# Antibody variants against a DUF1093 protein

The target is a DUF1093 domain-containing protein from Enterococcaceae. Its binding site consists mostly of loops, with a short stretch of strand.

Target sequence: MKKLVGAIALLLLLFGGYKGYEYYDQTYKSQVAYAKVPEAVPPLTDTLDGSGEKVRGLKSYDYDLNFVTKDGKTIQLGYTISSENPTPFEPNSYVKAEVSQKRVTSGPTAIDENQVPEDVLTKLK

Starting antibody Fv: VH: EVQLVESGGGLVKPGGSLRLSCAASGFSDDDSGMHWVRQTPEKRLEWVATISYDGSKKMFPDSVKGRFTISRDNAKNSLYLQMNSLRAEDTAVYYCARGLGRLGRDRYVEMEVWGQGTTVTVSS VL: DIVMTQTPLSLSVTPGQPASISCKSSQRLDVGNGIYLLNWYLQKPGQSPQLLIYYASNRASGVPDRFSGSGSGTDFTLKISRVEAEDVGVYYCMQHNESPLTFGGGTKVEIK

Backbone model:
């Protein structure tokens, strides 16, 4: 009886630990990825906070980008450019970033086409 | 002087319902969203709901989504929180809050003004 | 959800001495152009929360200049240059960068 209760408690702790690791891995583990900026520039809109209220004085371009990792996986992620007077990405240009499964963690930064790995570039075109 | 005053708190059994009100006075504009934030007995603060200035957009955390609804009546300067299917973990002091970002400023300030709170106790 | 971790949980300060409170977020809070959607609140005993700092570093109207906020990315700090008796209470950070809006667990400041 007591050993069974202890075993169940341990399994629950191990499951909780696994879920904590999975959340961390999906959220923070990042890898290099590349995207091609779409030809269409998204509309300029008000910047919104987490409650859906306007962040006064800020405007945004909300991009939906298809990132390709060095190993050929694709990850579709949103990225927002926000400032008082934001500058959109150049249409049809290439950007390099670090991404997790859920977000862009660093960048995106504009790069030349020749800086994109050839096998990645084939998937972006 | 700007002021928010909550009312409608009380003791209710699990599964019950309660409606909170927040009366606003002294505000010269209606272009700010309004929020409900609760403080648990352990003194943790939890966001509960937001409604946009015109009432068209409403947002909730998953913990209360589908059980709570938020509304506002700008003609009466009032905010409401309808709480249904109440649980013991909904026990808290409930505050209403709003910003003052329309005072000719170039910056929006979230949850600048808070009411005094109204206590909700969910217990058998 | 963005987890907001405050340290220390409590702080006992001699009057006139500085105090520093840390708030760390589980992901970046920047919205662009160097702006971080992080607020600091003080809840004095028996009162509701009052806004001290918004956008990580801007003092709210009427807040004394002994309060200052700083930080970037995931690491934020509230400093009180000279703690006074009226500064006693619980300090909370809050992020409003994404839903759900989340608060830190609080830091209790006491006079020793």

Every structure and binding outcome here is a computed prediction, and none comes from an experiment. Antibody residues carry H: or L: for the heavy or light chain, while target residues have no prefix. Numbering is sequential along each chain.

The site's main loop runs from T47 to L58, with the small residues G50, S51 and G52 between acidic D49 and E53. S82 and S83 lie in the strand, and a second loop spans R103 to G107. Each trial modifies the best design so far and is compared with it.

## Around E53 and R56

H:I51 in CDR-H2 grazes E53, and L:Y55 in CDR-L2 brushes V55 and R56. What follows from H:I51->L with L:Y55->V?

The pair is predicted to be tolerated, without gain, so the starting design stays. The leucine still grazes E53, while the valine has no lasting contact. New interactions elsewhere, including a salt bridge from H:D31 to R56, bring no net benefit.

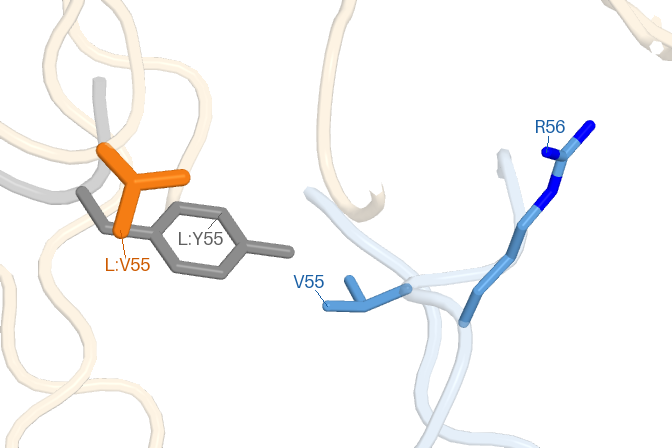
L:Y55->V beside V55 and R56, with the old side chain gray, the new one orange and target residues blue. These views use one predicted model apiece and draw its polar contacts as dashes; the text follows the consensus of the predictions, so the two can differ.

In CDR-H3, H:R102 lies near positive R56, and H:E110 near negative D49. How do H:R102->E and H:E110->G fare together?

This variant is expected to be a stronger binder and becomes the best design so far. Neither new residue holds a target contact, and H:Y108 stops resting against R56. Relief of charge repulsion probably explains the gain, though neither mutation can be credited alone.

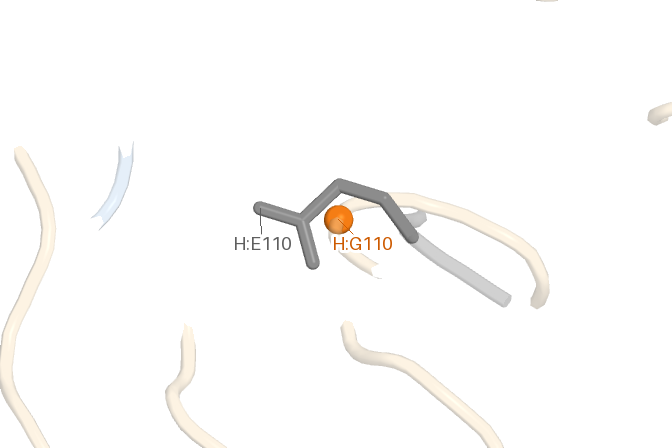
H:E110->G, with the old binder laid onto the new pose and no target residue near enough to draw.

## The G50–S51 turn and its flanks

L:L101 in CDR-L3 sits against G50 and S51. What does L:L101->F do?

It is predicted to be severely damaging and is dropped. No reliable bound arrangement emerges, so new contacts cannot be read. The aromatic ring may fit poorly where leucine meets this small turn.

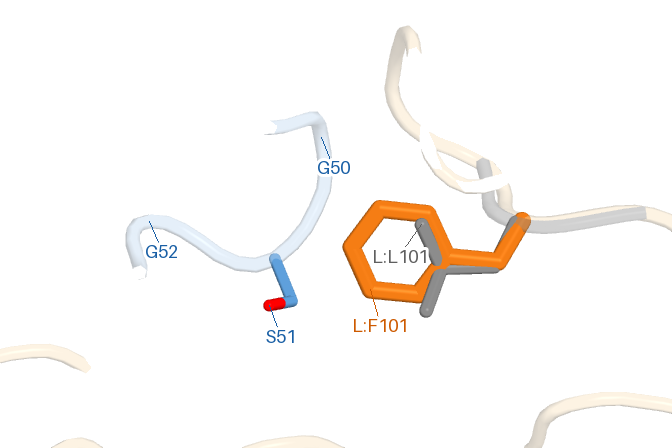
L:L101->F near G50, S51 and G52, with the variant laid onto the earlier pose.

L:H96, also in CDR-L3, presses against D49, hydrogen-bonds to it and shares a backbone hydrogen bond with G50. What if L:H96->K accompanies L:L101->Q, at the contact with G50 and S51?

A much weaker binder is expected, and neither mutation is kept. The antibody cannot be placed with confidence. Disturbing two neighboring holds on the loop is a plausible cause, but their shares are unknown.

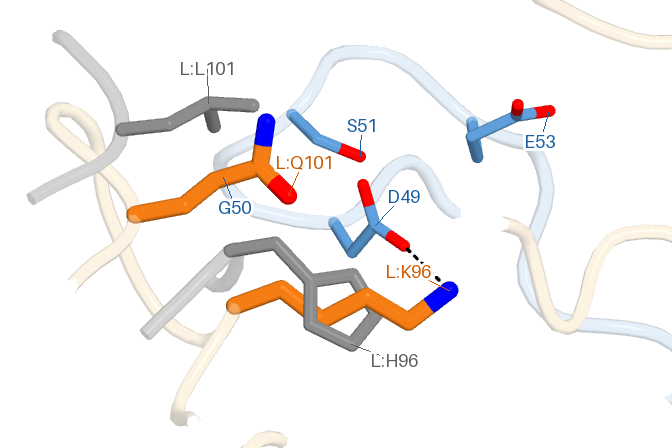
L:H96->K and L:L101->Q with D49, G50, S51 and E53.

H:S32 in CDR-H1 skims E53, and H:R107 in CDR-H3 just reaches R56. What comes of H:S32->M with H:R107->V?

Predicted binding is about the same, and the pair is set aside. Both new residues brush R56, and the methionine also skims E53. Such marginal contacts probably contribute little.

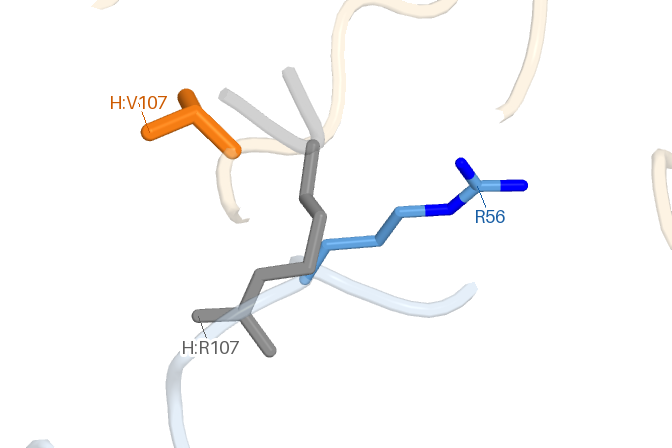
H:R107->V near R56, with the old binder laid onto the new pose.

L:S99 in CDR-L3 lightly meets G50, as H:S32 does E53. How does the design respond to H:S32->Y with L:S99->D?

The combination is predicted to be highly damaging and is discarded. It yields no dependable model of the complex. Tyrosine may be too bulky, or aspartate may be repelled by the loop's acidic residues.

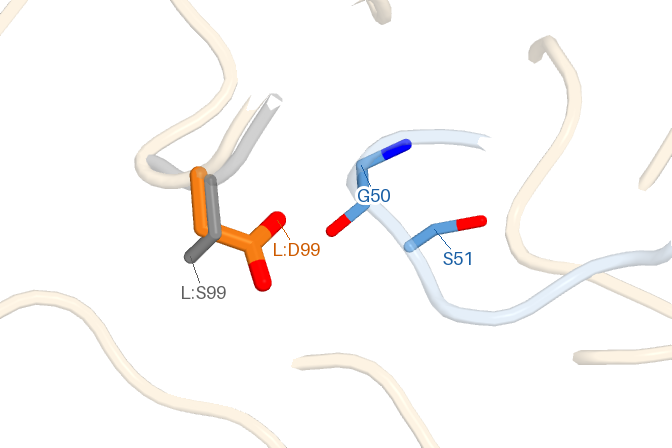
L:S99->D near G50 and S51, with the variant laid onto the earlier pose.

What happens when L:L101->S puts a small polar residue in place of the leucine against G50 and S51?

The variant is expected to be a far weaker binder and is not kept. Its placement on the target is uncertain. Serine probably cannot supply the nonpolar surface that leucine fits against the turn.

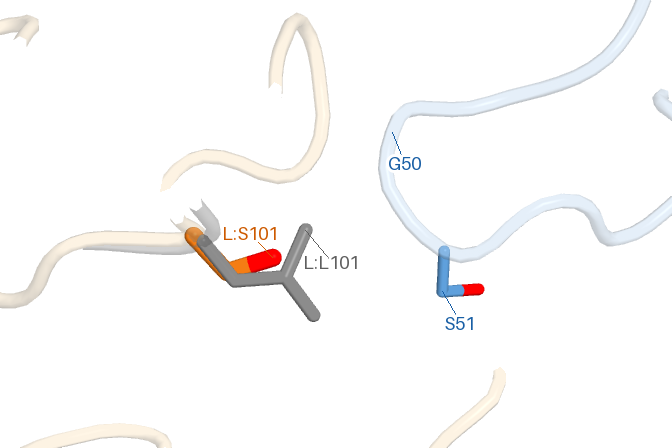
L:L101->S near G50 and S51, with the variant laid onto the earlier pose.

L:L101->M keeps that same contact position nonpolar, while H:R107->P replaces a residue grazing R56. What is their joint effect?

They are predicted to be damaging, so the best design so far stands. Proline still grazes R56, and H:Y108 gains a hydrogen bond to E53, but methionine rests on S51 alone. Lost packing against G50 may be responsible, although proline could also distort CDR-H3.

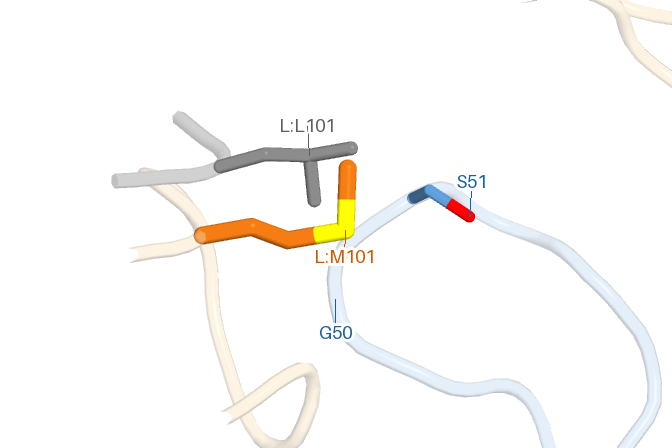
L:L101->M beside G50 and S51.

L:L37 in CDR-L1 lies against D49, and L:S99 brushes G50. Where does L:L37->V with L:S99->D lead?

A much weaker binder is expected, and the pair is rejected. No trustworthy complex is obtained. Valine may fall short of D49, but both trials containing L:S99->D fare badly, casting suspicion on the added negative charge without isolating it.

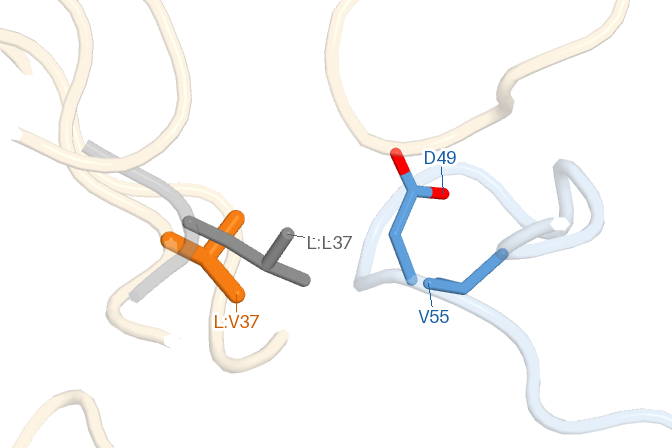
L:L37->V near D49 and V55, with the variant laid onto the earlier pose.

H:R107 has only a glancing contact with R56. What does H:R107->T do alone?

It is predicted to be tolerated but offers no advantage and is not carried forward. Threonine makes no persistent contact, suggesting that the arginine adds little to the interface.

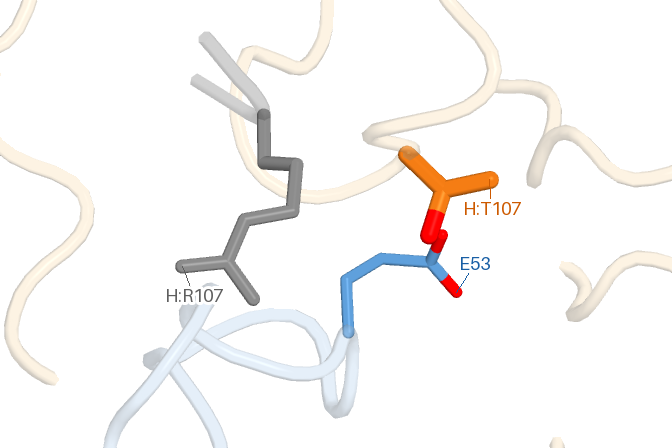
H:R107->T with E53, the old binder laid onto the new pose.

## The second loop, the strand and their neighbors

L:Q27 in CDR-L1 has no stable target contact, and L:E98 in CDR-L3 skims G50. How do L:Q27->A and L:E98->L fare?

The predicted effect is neutral, and neither is retained. Alanine stays clear of the target, leucine brushes G50 and R103, and H:H35 gains a hydrogen bond to E53. The mutated side chains seem too loosely engaged to matter.

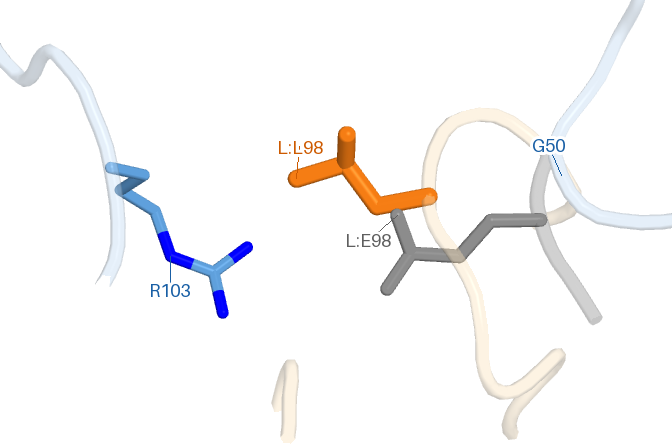
L:E98->L beside G50 and R103.

What if L:Q27->D, at that unengaged position, joins L:H96->R, which replaces the histidine bonded to D49 and G50?

The pair is predicted to be tolerated, leaving the best design so far unchanged. Aspartate forms a salt bridge with R103. Arginine forms another with D49 while preserving the packing there and the G50 backbone bond, and H:H35 again bonds to E53. The cost of stripping water from the new charges may offset their attraction.

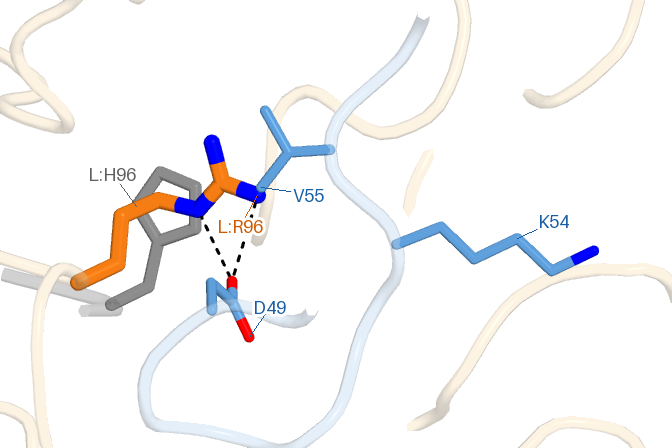
L:H96->R with D49, K54 and V55.

In the best design so far, L:N33 in CDR-L1 hydrogen-bonds to E84, and H:S32 grazes E53. What results from H:S32->N with L:N33->G?

The pair is predicted to be advantageous, and both are carried forward. H:N32 still grazes E53, while L:G33 gives up the E84 bond and lightly meets L58, S82 and S83. The bond from H:H35 to E53 appears, but it also appears in neutral trials, so the contacts do not clearly explain the gain. Glycine may let its loop settle more comfortably, though neither mutation is tested alone.

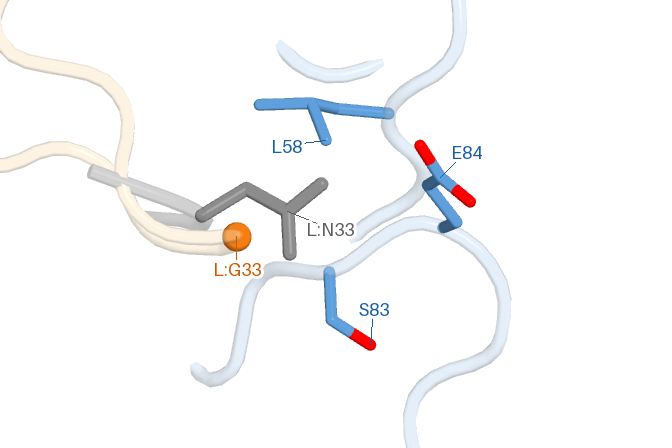
L:N33->G with L58, S83 and E84.

L:Q27 now just reaches R103. What is the effect of L:Q27->F?

The variant is expected to be a stronger binder and becomes the best design so far. Phenylalanine lies against R103 and T105, and neighboring L:R28 gains a hydrogen bond to the T105 backbone. The broad ring probably offers this loop a packing surface that glutamine, alanine and aspartate lack.

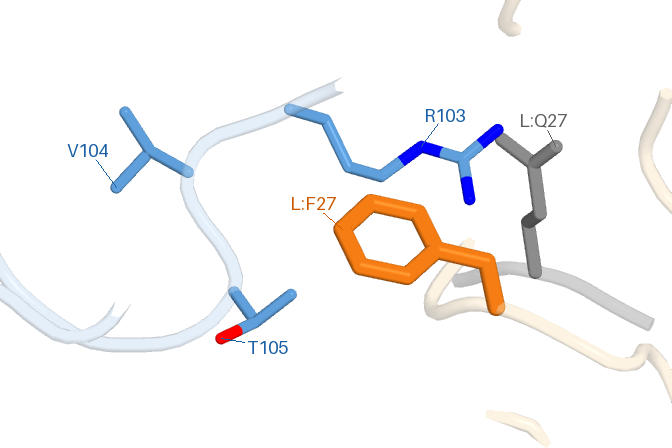
L:Q27->F beside R103, V104 and T105.

## The light chain along the main loop

L:Y55 brushes K54, V55 and R56, while L:N97 in CDR-L3 skims D49 and G50. What do L:Y55->L and L:N97->L bring?

A weaker binder is expected, and both are dropped. L:L55 holds no contact, L:L97 makes a backbone hydrogen bond with G50, and H:V109 loses its packing against R56. Looser contact around R56 may contribute, but losing the tyrosine is tolerated in the first trial, so the asparagine's replacement could also matter.

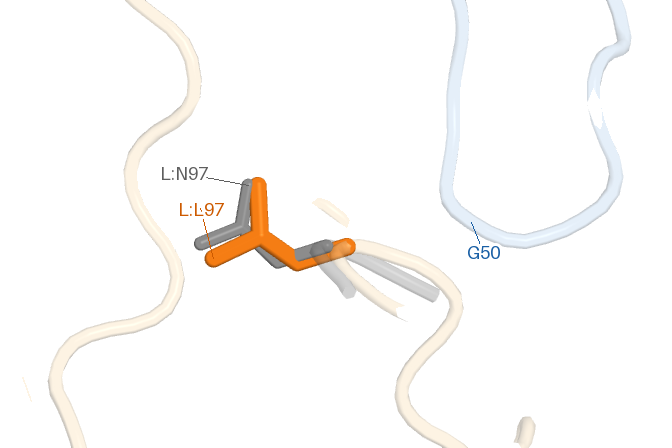
L:N97->L beside G50.

How does L:L101->H fare, exchanging the leucine against G50 and S51 for a polar ring?

It is predicted to be severely damaging and is not adopted. Yet histidine lies against both residues and hydrogen-bonds to S51, while H:M59 gains packing against G50 and H:D106 against R56. These contacts do not explain the loss. As with other replacements here, leucine's shape and nonpolar character may be what is missing.

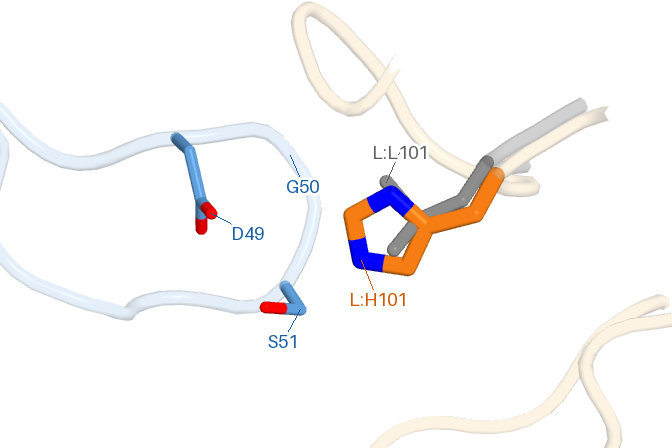
L:L101->H with D49, G50 and S51.

## The whole interface

The best design overall carries H:S32->N, H:R102->E, H:E110->G, L:Q27->F and L:N33->G. It is expected to be a far stronger binder than the start, and its interface is modelled with moderate confidence.

Its sequence: VH: EVQLVESGGGLVKPGGSLRLSCAASGFSDDDNGMHWVRQTPEKRLEWVATISYDGSKKMFPDSVKGRFTISRDNAKNSLYLQMNSLRAEDTAVYYCARGLGELGRDRYVGMEVWGQGTTVTVSS VL: DIVMTQTPLSLSVTPGQPASISCKSSFRLDVGGGIYLLNWYLQKPGQSPQLLIYYASNRASGVPDRFSGSGSGTDFTLKISRVEAEDVGVYYCMQHNESPLTFGGGTKVEIK

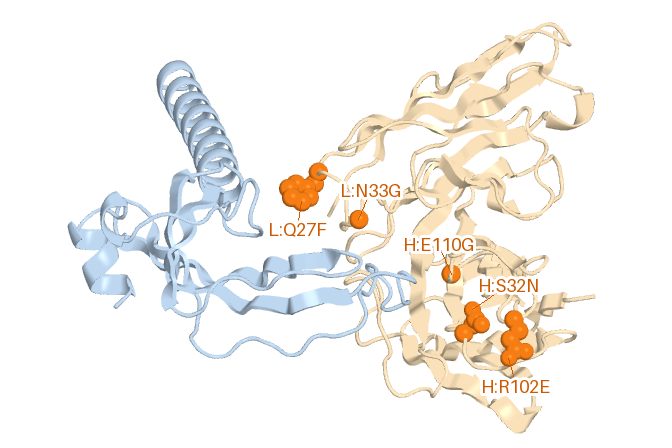
The final complex, with the target pale blue, the binder pale orange and side chains that differ from the start as orange spheres.

The predictions favor a close fit around D49, G50 and S51. The clearest preference is for leucine at L:101, where every variant tried fares worse. L:L37 covers D49 and V55, while H:T50 and H:M59 meet S51. Position L:96 suits a side chain that both packs against and bonds to D49: histidine, or apparently arginine.

Farther along, H:H35 and the H:G33 backbone hydrogen-bond to E53, while nonpolar H:V109 rests on E53 and R56, and L:I35 on V55 and L58. At the second loop, the predictions favor an aromatic ring at L:27, accompanied by L:R28 bonding to the target backbone and L:E98 pairing with R103. Glycine at L:33 and asparagine at H:32 are favored as a pair.

The predictions argue against like charges in CDR-H3 near D49 and R56, and against replacing L:L101, even for extra contacts. On the less certain evidence of paired mutations, they also discourage aspartate at L:99, a shorter side chain at L:37 and leucine at L:97.